# Reshaping a minibinder against Pseudomonas Pat

A lone tryptophan, set on a strand with histidines close by, marks the binding site on our target, the protein lysine acetyltransferase Pat from Pseudomonas. The site combines nonpolar strand residues with polar loops and several charges.

Target sequence: MPTLAEHNRQADAAYKEAAPHEHWIDELKDGRHVLIRPLTAADREREYDFIKNLSPESRHARFLGEINEPGKRLMDQLMNVDNQHRMAFIALVHDNGKLIEIGVARYAEAKEHECECAVTVADNWQQQGLGYILMQHLIKAARANGFKRMYTIDGATNSRLRDLTRDLGFHGVIDPNDSTQVISSKTL

Starting minibinder, 63 residues: MKIRPGAPLPELREAAREMLRELERERYPSSVIGFMREIAESENSTAANLREALEDVLAHLES

This is the structural model for those sequences.
């Protein structure tokens, strides 16, 4: 099996050779298959189930709070995408007769030409290169939509996310207003 | 290939098998064939779930 770094380099090459489009089917590091596409309104139940089924640790890393399941307000916010100012790509696998969501990367405009991003992969699917693939699609979409800077703010102890953002070319700095957080940013 | 609106499960299963055969015949990437095979060989799909999965694969092929 390829190392994670080797898988990411292979994904880079495949991404550069493919025409820009909305749907991708890729193979994860362990050989499992994933469909990646933009989030649509029909995915509300999938997004709800995805968040509910995250470990408490993964939910906390994404939402920085104690939630067991997302409420209506959070779901409305997560489903509020226009594919220009707010965009999300979801990753789907076939499991027991249906497609289930195992990862998501999204951005939202923070101010003119600048967006904030987040990426989450379900616990059992981590370290397969999926976060890297999702973020590559998100970055390409943000560039196409005119953004010049993308950033994310996360806990300083989240070493897995730090490794991912470093591999994607983000530069991280300690948040000057909260030393428990790191601001990672990339010029697009 | 097109999926008839309202097609019942047996018809959807046959469509899935035909899509898989076509992808293999046209030598699509192994990831696409593998994904389609997982769908076509599942015995637990409802008609709604199978239709949705097939439509997602078709959208990929058309993009």
């Amino acid at each position: 099996m390829p190392t994670l770094a080797e898988h990411n380099r292979q994904a880079d090459a495949a991404y550069k050779e493919a025409a820009p489009h909305e749907h991708w089917i890729d193979e994860l590091k362990d050989g499992r298959h994933v469909l990646i596409r933009p989030l649509t309104a029909a995915d509300r139940e999938r997004e709800y189930d995805f968040i509910k089924n995250l470990s408490p640790e993964s939910r906390h890393a994404r939402f920085l709070g104690e939630i067991n399941e997302p409420g209506k307000r959070l779901m409305d916010q997560l489903m509020n995408v226009d594919n220009q100012h707010r965009m999300a790509f979801i990753a789907l696998v076939h499991d027991n007769g249906k497609l289930i969501e195992i990862g998501v990367a999204r951005y939202a405009e923070a101010k003119e030409h600048e967006c904030e991003c987040a990426v989450t992969v379900a616990d059992n699917w981590q370290q397969q290169g999926l976060g890297y693939i999702l973020m590559q699609h998100l970055i390409k979409a943000a560039r196409a939509n005119g953004f010049k800077r993308m950033y994310t703010i996360d806990g300083a102890t989240n070493s897995r996310l730090r490794d991912l953002t470093r591999d994607l070319g983000f530069h991280g700095v300690i948040d000057p207003n909260d030393s428990t957080q790191v601001i990672s940013s990339k010029t697009l | 290939m097109k999926i008839r609106p309202g097609a019942p499960l047996p018809e959807l299963r046959e469509a899935a098998r035909e899509m898989l055969r076509e992808l293999e015949r046209e030598r699509y990437p192994s990831s696409v064939i593998g994904f389609m095979r997982e769908i076509a060989e599942s015995e637990n799909s409802t008609a709604a779930n199978l239709r949705e999965a097939l439509e997602d694969v078709l959208a990929h092929l058309e993009s």

Every structure and binding outcome here is a computed prediction, and none comes from an assay.

At the start, the binder's helix 2 lays F35 against target I25, H33, L35 and L99. The following binder loop meets target N96 and G97. On helix 3, binder E52 and D56 form salt bridges with target R46 and R37, while binder H60 touches the target's tryptophan, W24. Each trial starts from the best design so far and is compared with it.

## Trial 1: I39V

Once I39V is introduced, the predicted interaction with the target persists essentially unaltered. On helix 2, isoleucine and the smaller valine both rest against target H94, suggesting that the extra carbon adds little. The starting design stays.

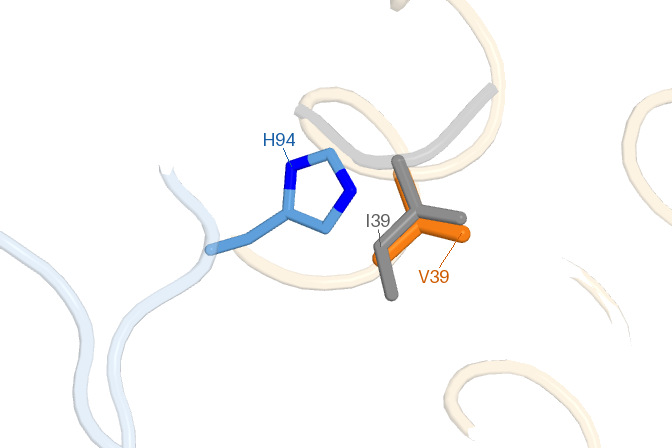
I39V beside target H94, with the old side chain gray, the new one orange and target residues blue. In every panel, a dashed line is a polar contact in that particular model; the text goes by what most predictions agree on, which may be fewer bonds.

## Trial 2: E62A

E62A in the binder strengthens predicted binding. Neither glutamate nor alanine keeps a steady target contact from this spot late in helix 3. Elsewhere, binder E38 settles against target H33, and binder A59 leaves target H23. Alanine's preference for helices may help, but the contacts offer no clear explanation. E62A is carried forward.

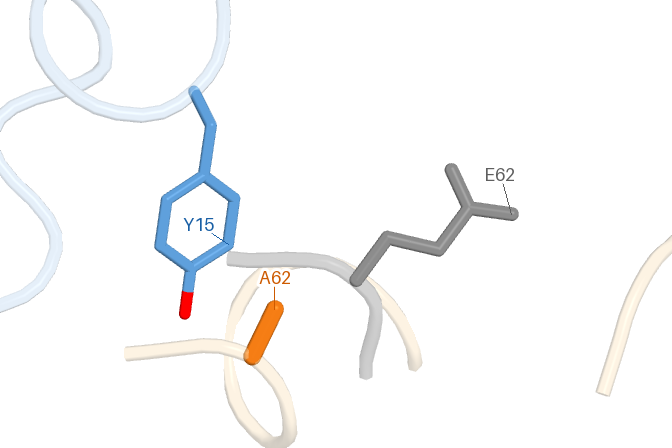
E62A, shown with target Y15.

## Trial 3: S45F

The computed outcome of S45F is a complex about as stable as before. In the binder's loop, serine touches target G97 and hydrogen-bonds to its backbone. Phenylalanine gives up that bond but spreads across target H94, G97 and K98. Together with shifts in neighboring contacts, this looks like an even trade, and the change is not kept.

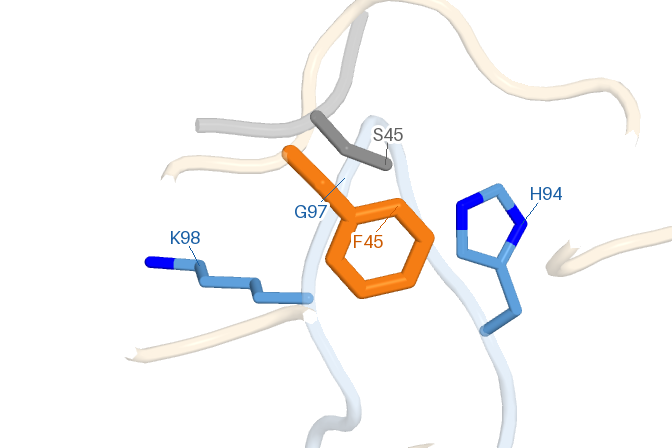
S45F with target H94, G97 and K98.

## Trial 4: F35M and E38Q

Once F35M and E38Q are made, the predicted interaction is severely undermined. Beforehand, these helix 2 residues supply a ring against target I25, H33, L35 and L99, and hydrogen bonds to target H33 and H94. The variant cannot be placed reliably on the target, so its contacts are unknown. Flexible methionine may be a poor substitute for a flat ring, but the two effects cannot be separated. Both changes are dropped.

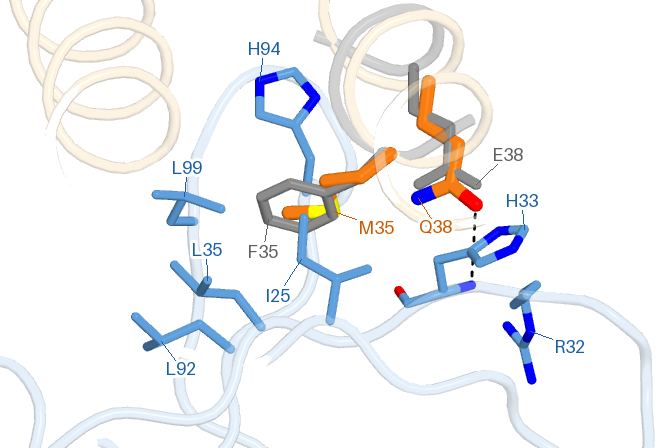
F35M and E38Q with target I25, R32, H33, L35, L92, H94 and L99.

## Trial 5: S63I

Here is the call for S63I: predicted binding is down. The binder's last residue only grazes target H21 and H23 as serine, and finds no lasting partner as isoleucine. Farther away, binder S31 loses its hold on target I25. A nonpolar side chain probably gains nothing with nowhere to bury itself, though the cause of the decline is unclear. S63 stays.

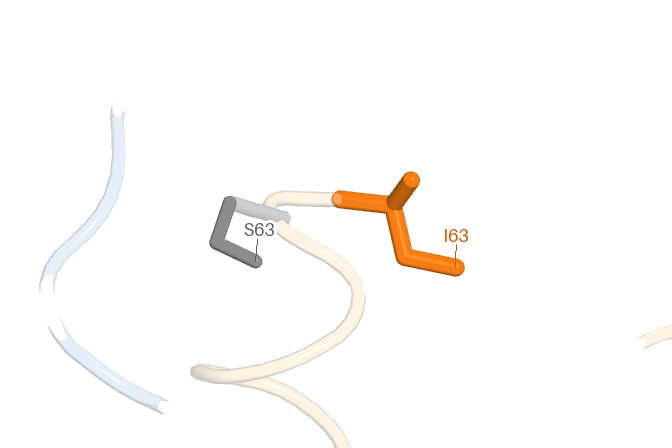
S63I, with the old binder laid onto the new pose and no target residue near enough to draw.

## Trial 6: E38Y

Once E38Y is introduced, the modelled interaction weakens. On helix 2, glutamate lies against target H33, hydrogen-bonds to it and shares a backbone hydrogen bond with target H94. Tyrosine merely brushes that H94, and binder S31 again parts from target I25. The bulky ring may fit poorly beside these histidines. E38 is retained.

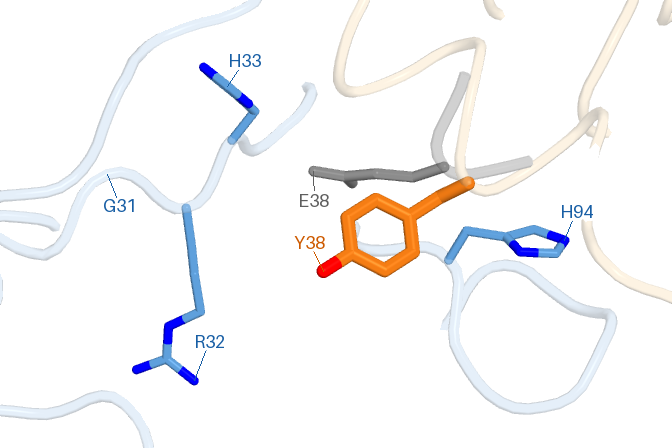
E38Y with target G31, R32, H33 and H94.

## Trial 7: F35T

F35T in the binder greatly weakens predicted binding. Phenylalanine spans target I25, H33, L35 and L99, whereas the threonine variant has no dependable bound arrangement. This time the loss traces to position 35 alone. A short, polar side chain probably cannot cover this largely hydrophobic patch, and F35 stays.

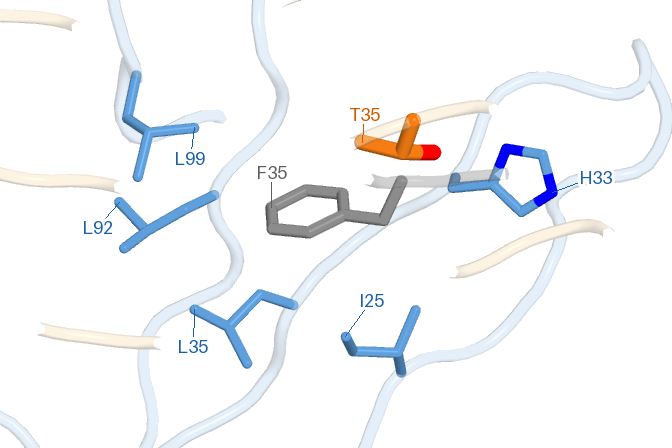
F35T laid onto the earlier design's pose, with target I25, H33, L35, L92 and L99.

## Trial 8: H60V

The predicted outcome of H60V is a more stable complex. From helix 3, histidine contacts target H23, W24 and I25. Valine keeps these partners and adds target L35, suggesting that a compact, nonpolar side chain nests better here.

The gain comes even though hydrogen bonds from binder S31 to target I25 and from binder E38 to target H33 disappear, so neither seems essential. H60V joins E62A in the best design so far.

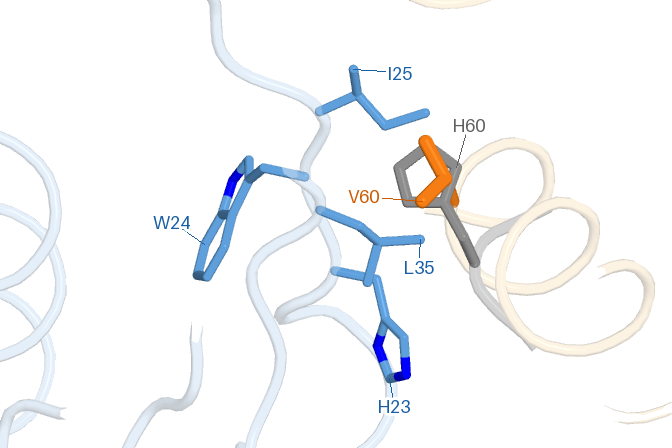
H60V with target H23, W24, I25 and L35.

## Trial 9: S42D and S45F

Once S42D and S45F are made, the predicted interaction is strengthened. Both sit in the binder's loop. Aspartate preserves serine's hydrogen bond to the target G97 backbone, adds one to target H94, and nestles against target H94 and N96. Binder F45 again trades its bond to target G97 for contact with target H94, G97 and K98, while binder N49 now bonds to that glycine's backbone.

S45F alone makes little difference in trial 3, which hints at a role for aspartate or for the combination. That trial lacks H60V, however, and S42D is never tested alone. Both changes are carried forward.

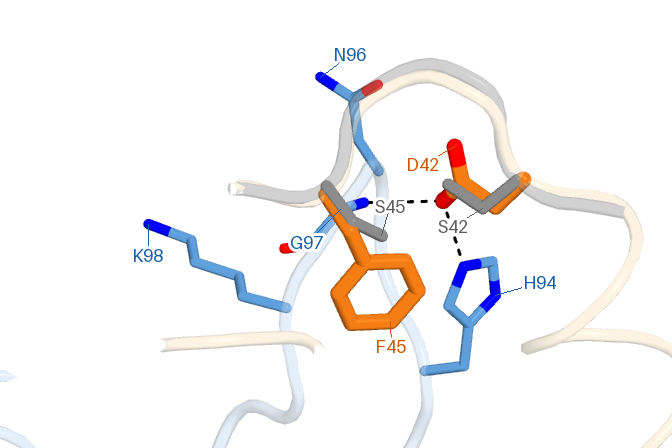
S42D and S45F with target H94, N96, G97 and K98.

## Trial 10: L23V

Here is the call for L23V: computed binding is about flat. Neither side chain at this helix 1 position has steady contact with the target, and no other contacts shift. The modest swap appears tolerated away from the interface, but L23 stays.

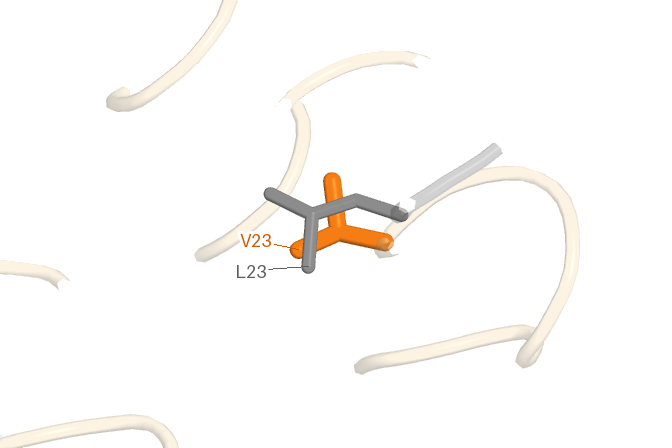
L23V, with no target residue close enough to show.

## Trial 11: F35A

Once F35A is introduced, the predicted interaction weakens sharply. The helix 2 phenylalanine now covers target I25, H33, V34, L35 and L99, of which alanine reaches only I25 and H33. Binder E38 regains its hydrogen bond to target H33 without rescuing the design. Being nonpolar is apparently not enough at position 35, where reach also matters. The change is discarded.

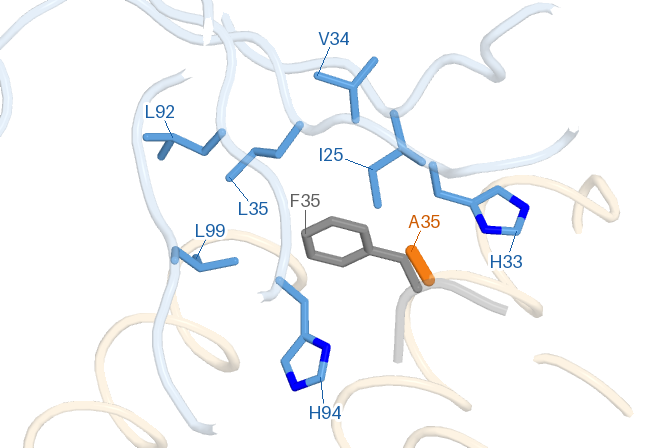
F35A with target I25, H33, V34, L35, L92, H94 and L99.

## Trial 12: E52D and V60M

Together, E52D and V60M in the binder weaken predicted binding. Both lie on helix 3. The shorter aspartate keeps the salt bridge to target R46 and no longer sits near the like charge of target D43. Methionine retains valine's contacts with target H23, I25 and L35 but misses W24. Losing the tryptophan is a plausible cost, though neither change is isolated. Neither is kept.

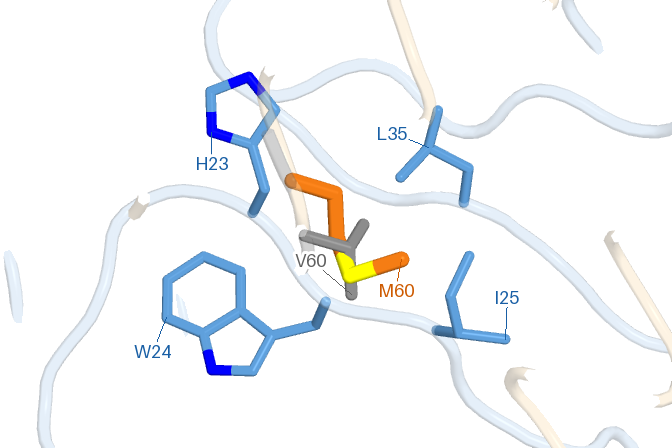
V60M with target H23, W24, I25 and L35.

## Trial 13: S30A and F35Y

The modelled outcome of S30A with F35Y is a much less stable complex. On helix 2, residue 30 only skims target H33 in either form. Tyrosine at 35 holds on to target I25, H33 and L35 but loses V34 and L99, and binder A53 also leaves target L99. The added hydroxyl may be hard to accommodate on this nonpolar surface, although S30A could contribute. Both changes are set aside.

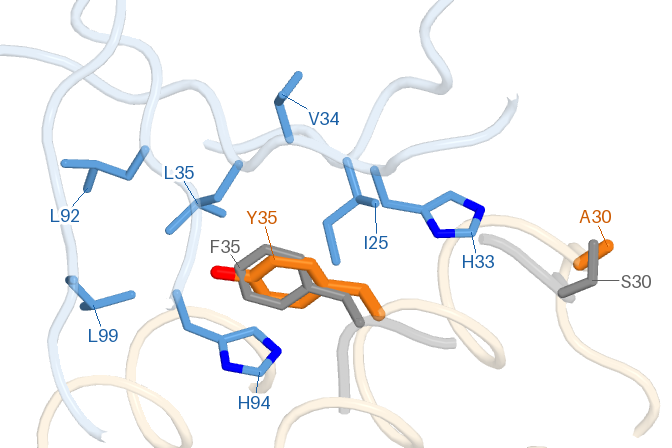
F35Y and S30A with target I25, H33, V34, L35, L92, H94 and L99.

## Trial 14: F45K

Once F45K is made, the computed interaction is badly undermined. The ring in the binder's loop lies across target H94, G97 and K98, while lysine makes no persistent contact. Lysine lacks both the flat face of phenylalanine and the backbone bond seen with serine, and its positive charge may be unwelcome near target K98. F45 remains.

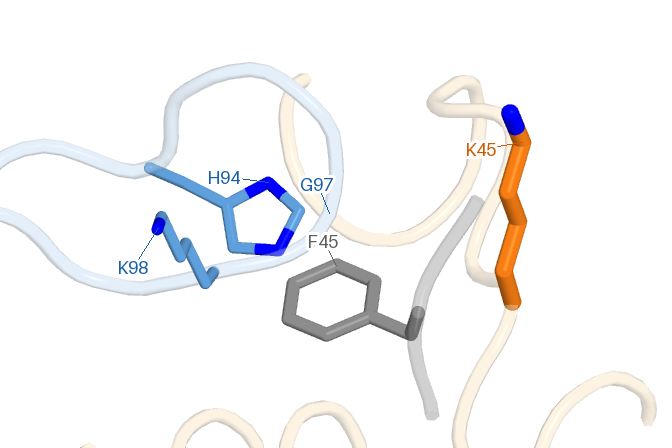
F45K with target H94, G97 and K98.

## Trial 15: D42Y

Here is the call for D42Y: predicted binding is down. From the binder's loop, tyrosine touches target H94, N96 and G97, but lacks aspartate's hydrogen bonds to H94 and the G97 backbone. Binder N44 also loses its bond to target N96. This polar turn seems to reward well-placed hydrogen bonds over bulk at position 42, and D42 stays.

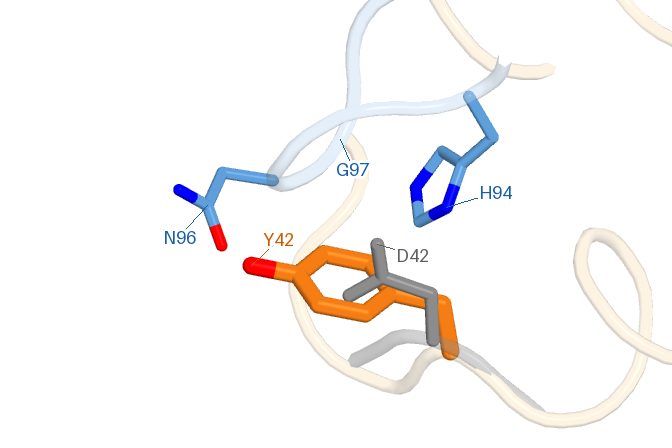
D42Y with target H94, N96 and G97.

## What Pat wants from a binder

The best design overall comes from trial 9 and carries S42D, S45F, H60V and E62A. It is predicted to bind far better than the start, with a confidently modelled interface.

Final sequence: MKIRPGAPLPELREAAREMLRELERERYPSSVIGFMREIAEDENFTAANLREALEDVLAVLAS

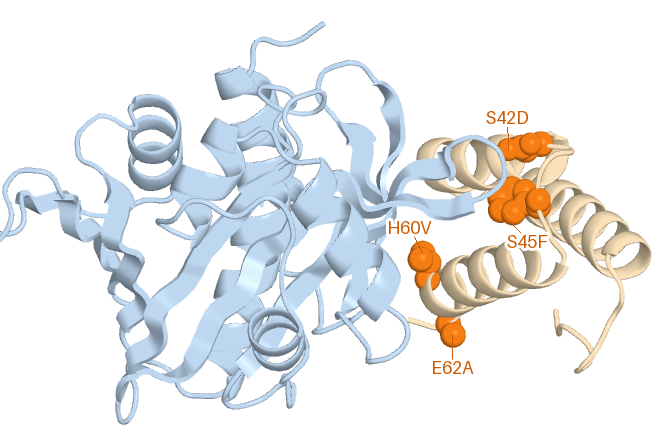
The final complex, with the target pale blue, the binder pale orange and side chains that differ from the start as orange spheres.

Above all, the predictions favor phenylalanine at binder position 35, covering target I25, H33, V34, L35 and L99. They also favor compact, nonpolar valine at 60 beside target W24. Against the target's turn from H94 to K98, they prefer a small hydrogen-bonding aspartate at 42 paired with phenylalanine at 45. Acidic binder residues at 52 and 56 complement target R46 and R37, though the value of those charges is not tested directly. Alanine is preferred to glutamate at 62, for reasons the contacts leave open.

In the binder, the predictions argue against small or polar side chains at 35, tyrosine at 38 or 42, lysine at 45 and isoleucine at 63. Overall, they favor closely fitted nonpolar side chains over the target's strands, with hydrogen bonds and an aromatic face along the adjoining turn.